# Reading a nanobody interface on ribosomal protein L27

The nanobody covered a patch of 60S ribosomal protein L27 where leucine, methionine and phenylalanine side chains lay among polar and charged residues. This surface drew on strands, loops and both ends of the target chain.

Target sequence: MGKFMKPGKVVLVLAGRYSGRKAVIVKNIDDGTSDRPYSHALVAGIDRYPRKVTAAMGKKKIAKRSKIKSFVKVYNYNHLMPTRYSVDIPLDKTVVNKDVFRDPALNRQARREAKVKFEERYKTGKNKWFFQKLRF

Starting nanobody: QVQLQESGGGLVQAGGSLRLSCAASGSISSLNYVGWYRQAPGKQRELVAHSFEGEEPEYADSVKGRFTISRDNAKNTVYLQMNSLKPEDTAVYYCNAIDLRNGPNFKRYWGQGTQVTVSS

Every structure and every effect on binding here came from a computational assessment of the interface, and none was measured. Numbering is sequential along each chain and follows no antibody scheme.

At the start, the binder's CDR3 loop lay over target L14, S19, G20, M81 and F136, and its CDR1 also reached M81. Its CDR2 met target F4, K9, P82 and R84, while its framework covered target M1 and F4. Each round made one substitution in the running best, initially the starting design.

## Round 1: I98→V

I98→V in CDR3 was predicted to weaken binding and was dropped. Isoleucine had spanned target L14 and M81, whereas valine, one carbon smaller, touched only L14. The shorter side chain probably left this hydrophobic site underfilled.

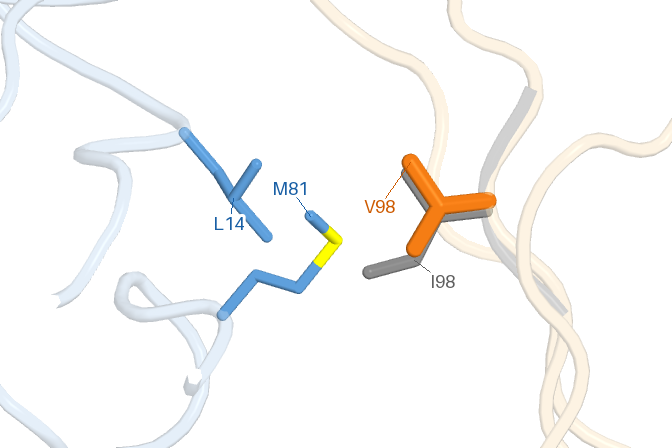
Binder I98→V, with the old side chain in gray, the new one in orange, and target L14 and M81 in blue. Throughout, dashed lines are the polar contacts of just the one model drawn; only those that persist from model to model count as bonds in the text.

## Round 2: F106→L

F106→L in CDR3 brought a large predicted loss. The phenylalanine had rested against target L14, G20 and F136. With leucine, the complex could not be modelled reliably, so there were no new contacts to interpret.

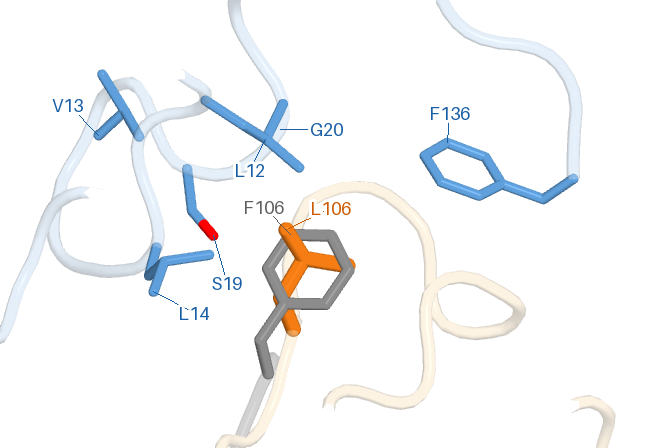
Binder F106→L with target L14, G20, F136 and their neighbors.

## Round 3: I98→P

With I98→P, predicted binding was much weaker. Isoleucine's contacts with target L14 and M81 gave way to an uncertain binding arrangement. Proline restricts the backbone and lacks an amide hydrogen, so it may have distorted the base of CDR3 as well as fitting poorly.

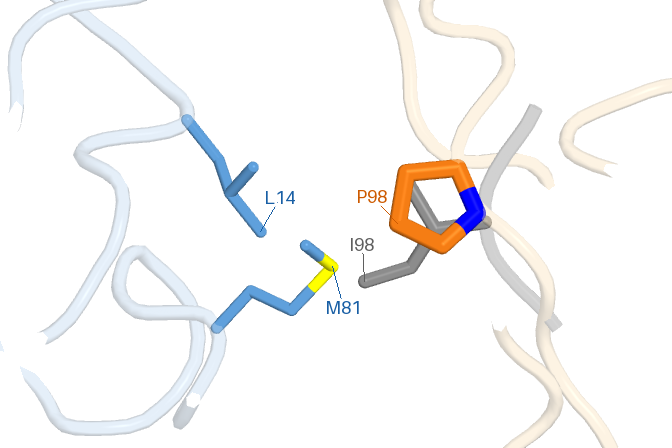
Binder I98→P beside target L14 and M81.

## Round 4: L100→P

L100→P in CDR3 underperformed badly in silico, leaving the starting design as the running best. Leucine had leaned on target M81, and the proline variant could not be placed with confidence. Lost hydrophobic reach and an altered loop shape were both plausible causes.

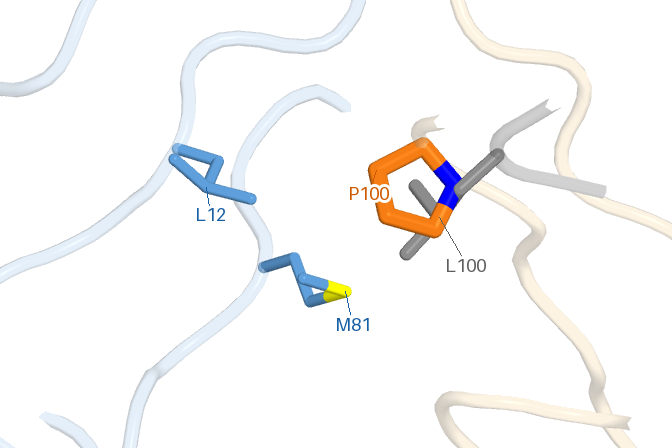
Binder L100→P near target L12 and M81.

## Round 5: G103→L

G103→L in CDR3 was predicted to strengthen binding and entered the running best. Glycine had grazed target F136, and leucine only brushed target G20. Elsewhere, binder Y33, H50 and F52 gained contacts with target P82, T83 and L134, respectively, while binder E55 lost its salt bridge to target R84. The benefit may therefore have been indirect, perhaps from a less flexible loop seating the nanobody differently.

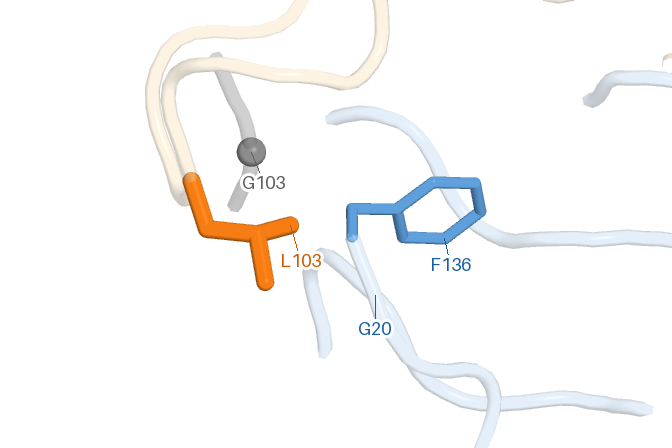
Binder G103→L with target G20 and F136.

## Round 6: P104→R

P104→R in CDR3 left predicted binding essentially unchanged and was not kept. The proline's backbone had hydrogen-bonded to target S19, whereas arginine found no lasting partner. The contacts gained in round 5 disappeared and binder E55 regained its salt bridge to target R84, changes that may have offset one another.

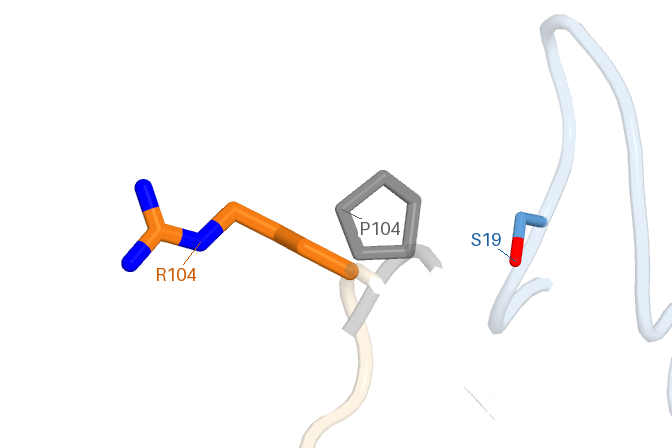
Binder P104→R next to target S19.

## Round 7: Y33→R

Predicted affinity was far lower with Y33→R in CDR1. Tyrosine had lain against target M81 and P82, and the arginine variant yielded no dependable model of the complex. A flexible, charged side chain was probably a poor replacement for a ring on these nonpolar residues.

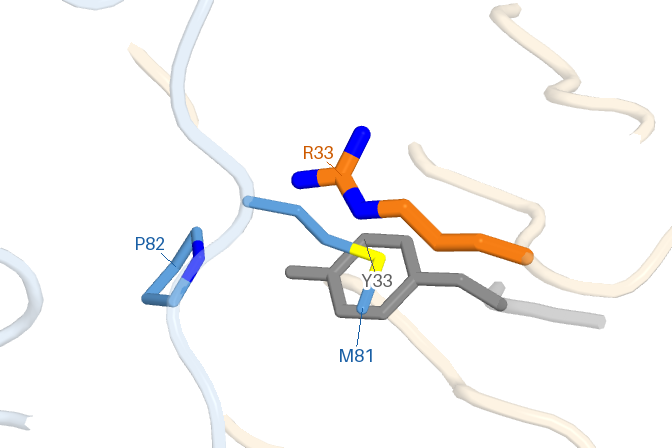
Binder Y33→R with target M81 and P82.

## Round 8: H50→Y

H50→Y in CDR2 underperformed in silico. Tyrosine retained histidine's contacts with target F4, P82 and T83 and added hydrogen bonds to the backbone of target T83 and R84. However, binder F52 lost its contact with target L134, binder E58 left target F4, and binder E56 lost its backbone hydrogen bond to target R84. The larger ring may have cost its neighbors more than it contributed.

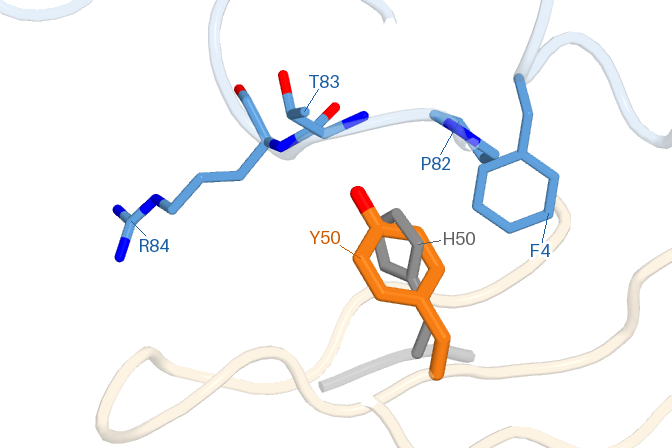
Binder H50→Y among target F4, P82, T83 and R84.

## Round 9: E56→Y

E56→Y in CDR2 gave a predicted loss. A backbone hydrogen bond to target R84 was replaced by packing against the same residue, and binder F52 parted from target L134. Removing a negative charge near an arginine may also have mattered.

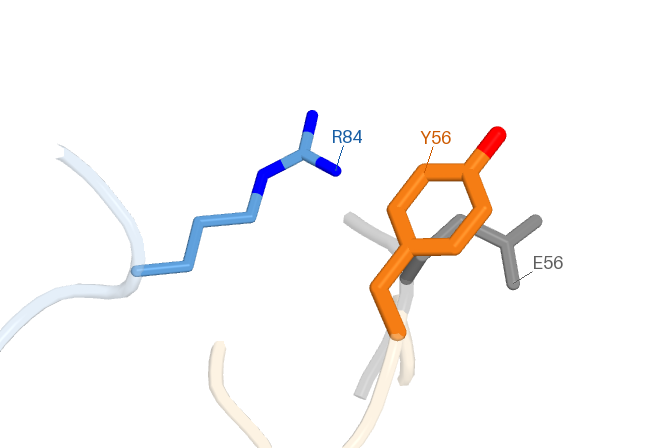
Binder E56→Y beside target R84.

## Round 10: I98→L

I98→L was predicted to weaken binding sharply. Leucine still touched target L14 and M81, but other contacts slipped, including binder Y33 on target P82 and binder F52 on target L134. Since leucine matches isoleucine in size but branches farther from the backbone, this result and those for valine and proline suggested a need for both isoleucine's length and its shape.

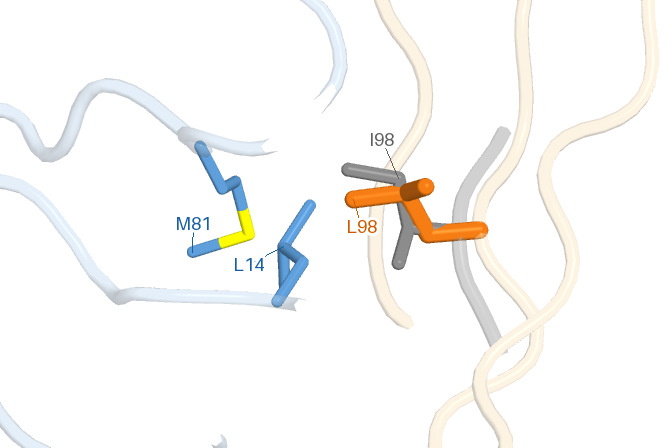
Binder I98→L with target L14 and M81.

## Round 11: R101→S

With R101→S in CDR3, predicted binding was far weaker. Neither residue held a consistent contact with the target, and the rest of the interface showed both gains and losses. The contacts did not explain this result.

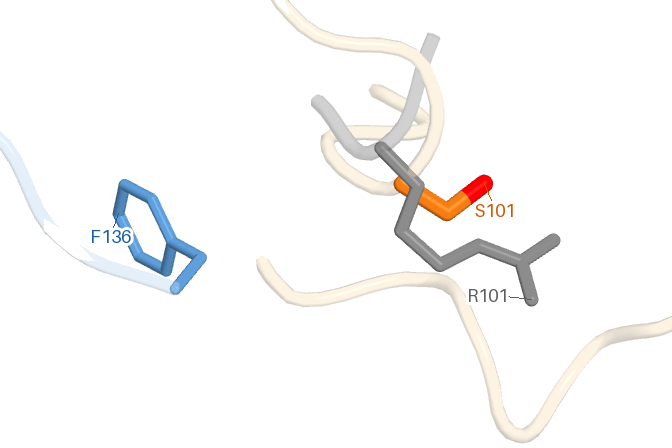
Binder R101→S shown with target F136.

## Round 12: H50→A

H50→A produced a large predicted loss. Histidine had sat against target F4, P82 and T83, and with alanine the nanobody's placement became uncertain. Alongside the tyrosine result, this suggested a space suited to a medium-sized ring.

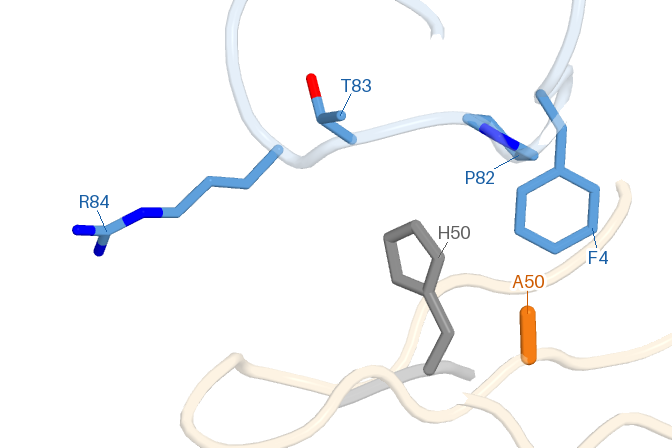
Binder H50→A among target F4, P82, T83 and R84.

## Round 13: F106→L

F106→L, now made in the design carrying L103, lowered predicted affinity. Phenylalanine had contacted target L14 and G20, while leucine contacted target L12 and L14. Binder R101 and L103 reached target F136 and L134, respectively, but the contacts gained in round 5 were lost. The setback was milder than in round 2, suggesting that a substitution's cost depended on the surrounding loop.

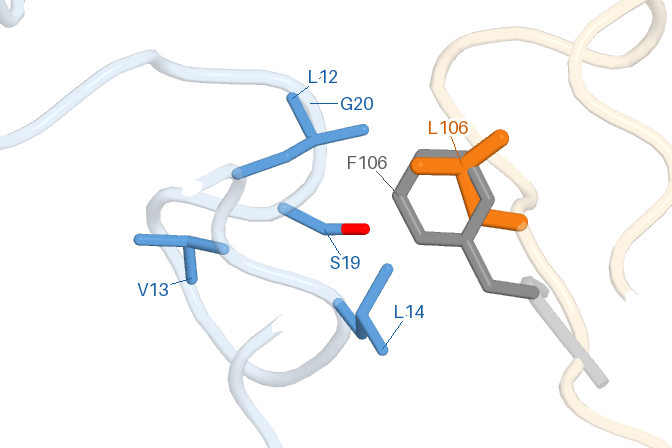
Binder F106→L with target L12, L14, G20 and their neighbors.

## Round 14: F106→I

F106→I outperformed the running best in silico and was carried forward with L103. Isoleucine kept the contact with target L14 and gave up target G20. Binder Q44 met target Y38, binder L103 met target L134, and binder E55 recovered its salt bridge to target R84, while the round 5 gains again disappeared.

Leucine had caused many of the same shifts, so these hardly explained the opposite outcomes. Isoleucine's branch next to the backbone may have suited the local loop shape better.

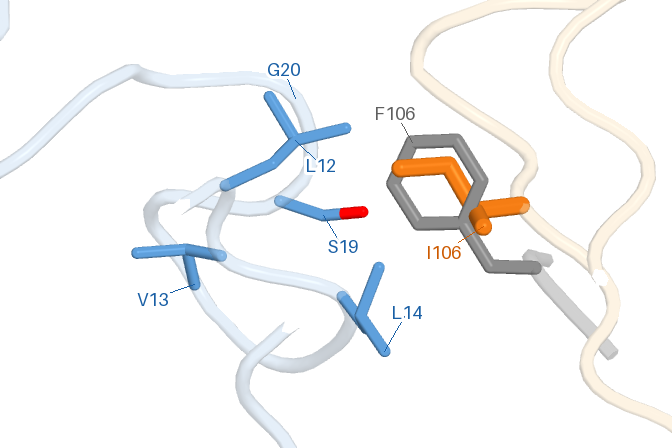
Binder F106→I with target L12, L14, G20 and their neighbors.

## Round 15: L100→I

Predicted affinity fell steeply with L100→I. In the running best, leucine touched target L12, M81 and F136, and isoleucine exchanged M81 for target L134. Binder R108 and W110 also lost hydrogen bonds to target L80 and N78, respectively. As with proline, a failure to reproduce leucine's fit against target M81 may have unsettled CDR3.

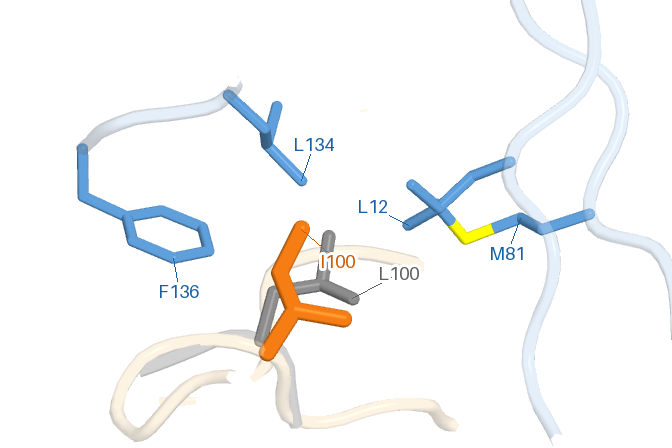
Binder L100→I with target L12, M81, L134 and F136.

## Round 16: I106→W

I106→W was predicted to weaken binding greatly. Isoleucine had nestled against target L14, but no trustworthy arrangement emerged for tryptophan. Its double ring, the largest side chain tried here, was probably too bulky.

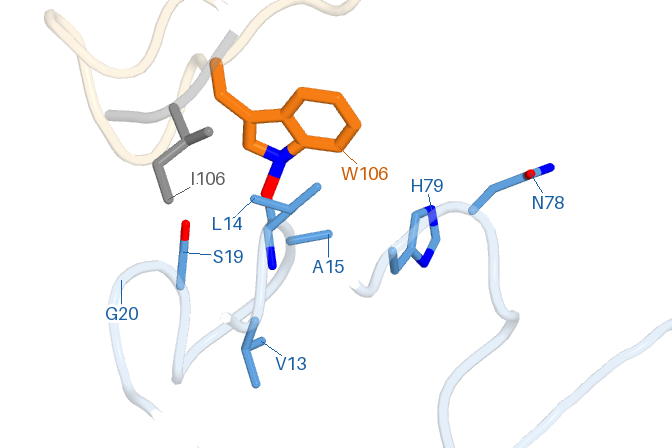
Binder I106→W with target residues including L14, G20, N78 and H79.

## Round 17: R108→Q

R108→Q in CDR3 gave a predicted gain and joined the running best. Arginine had touched target L14 and hydrogen-bonded to the backbone of target N78 and L80, while glutamine kept only the bond to N78. Binder Q44 and W110 lost their respective contacts with target Y38 and N78.

In exchange, binder Y37 settled against target M1, and target K3 gained a hydrogen bond with the backbone of binder Y59 and a salt bridge with binder D61. The shorter, neutral side chain may have let the nanobody shift toward the target's N-terminus.

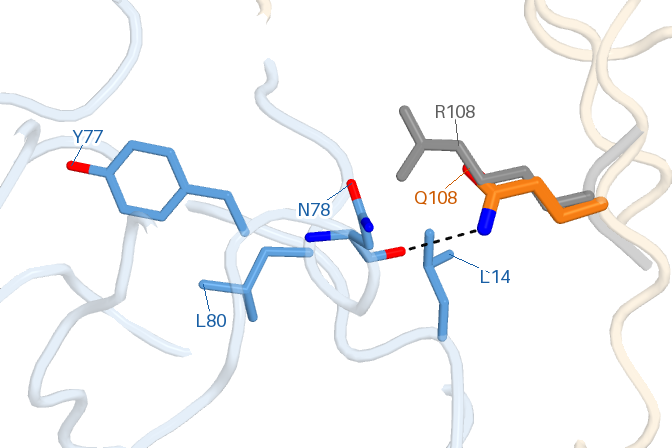
Binder R108→Q with target L14, Y77, N78 and L80.

## The final design

The best design overall combined G103→L, F106→I and R108→Q. Its predicted binding was much stronger than the starting design's, and its interface was modelled with confidence.

Final sequence: QVQLQESGGGLVQAGGSLRLSCAASGSISSLNYVGWYRQAPGKQRELVAHSFEGEEPEYADSVKGRFTISRDNAKNTVYLQMNSLKPEDTAVYYCNAIDLRNLPNIKQYWGQGTQVTVSS

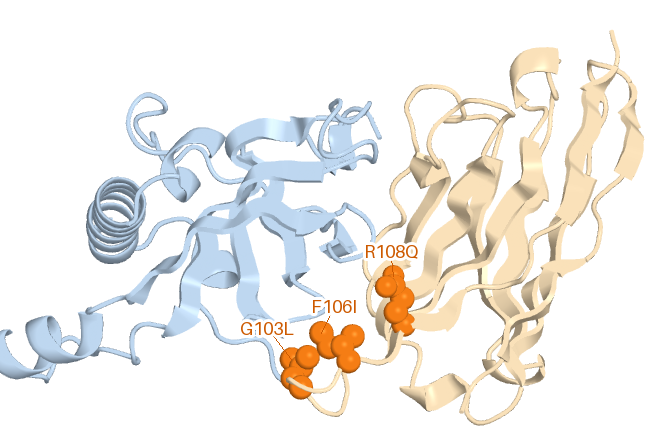
The final complex, with the target in pale blue, the binder in pale orange, and the side chains changed from the start as orange spheres.

## What this target wants from a binder

The predictions favored closely fitted hydrophobic side chains over target L12, L14, M81 and F136. On the binder, that meant isoleucine at 98 and 106, leucine at 100, and the aromatic rings of Y33 and F52, with L103 nearby on target L134. Shape appeared to matter as much as hydrophobicity, since leucine and isoleucine were not interchangeable at 98, 100 or 106.

Around that center, the favored design placed binder H50 on target F4 and P82, and framework Y37 and L47 on target M1. Polar groups lined the rim: binder E55 and E58 by target R84, binder D61 opposite target K3, and a neutral hydrogen-bonding glutamine at binder 108 for the backbone of target N78. Binder positions 37, 47, 52, 55, 58 and 61 were never varied, so their roles rested on modelled contacts alone.

In the binder, the predictions argued against proline at 98 or 100, valine at 98, arginine at 33, alanine or tyrosine at 50, tyrosine at 56 and tryptophan at 106. They also favored keeping R101 over serine, even though it had no steady partner on the target when it was tested.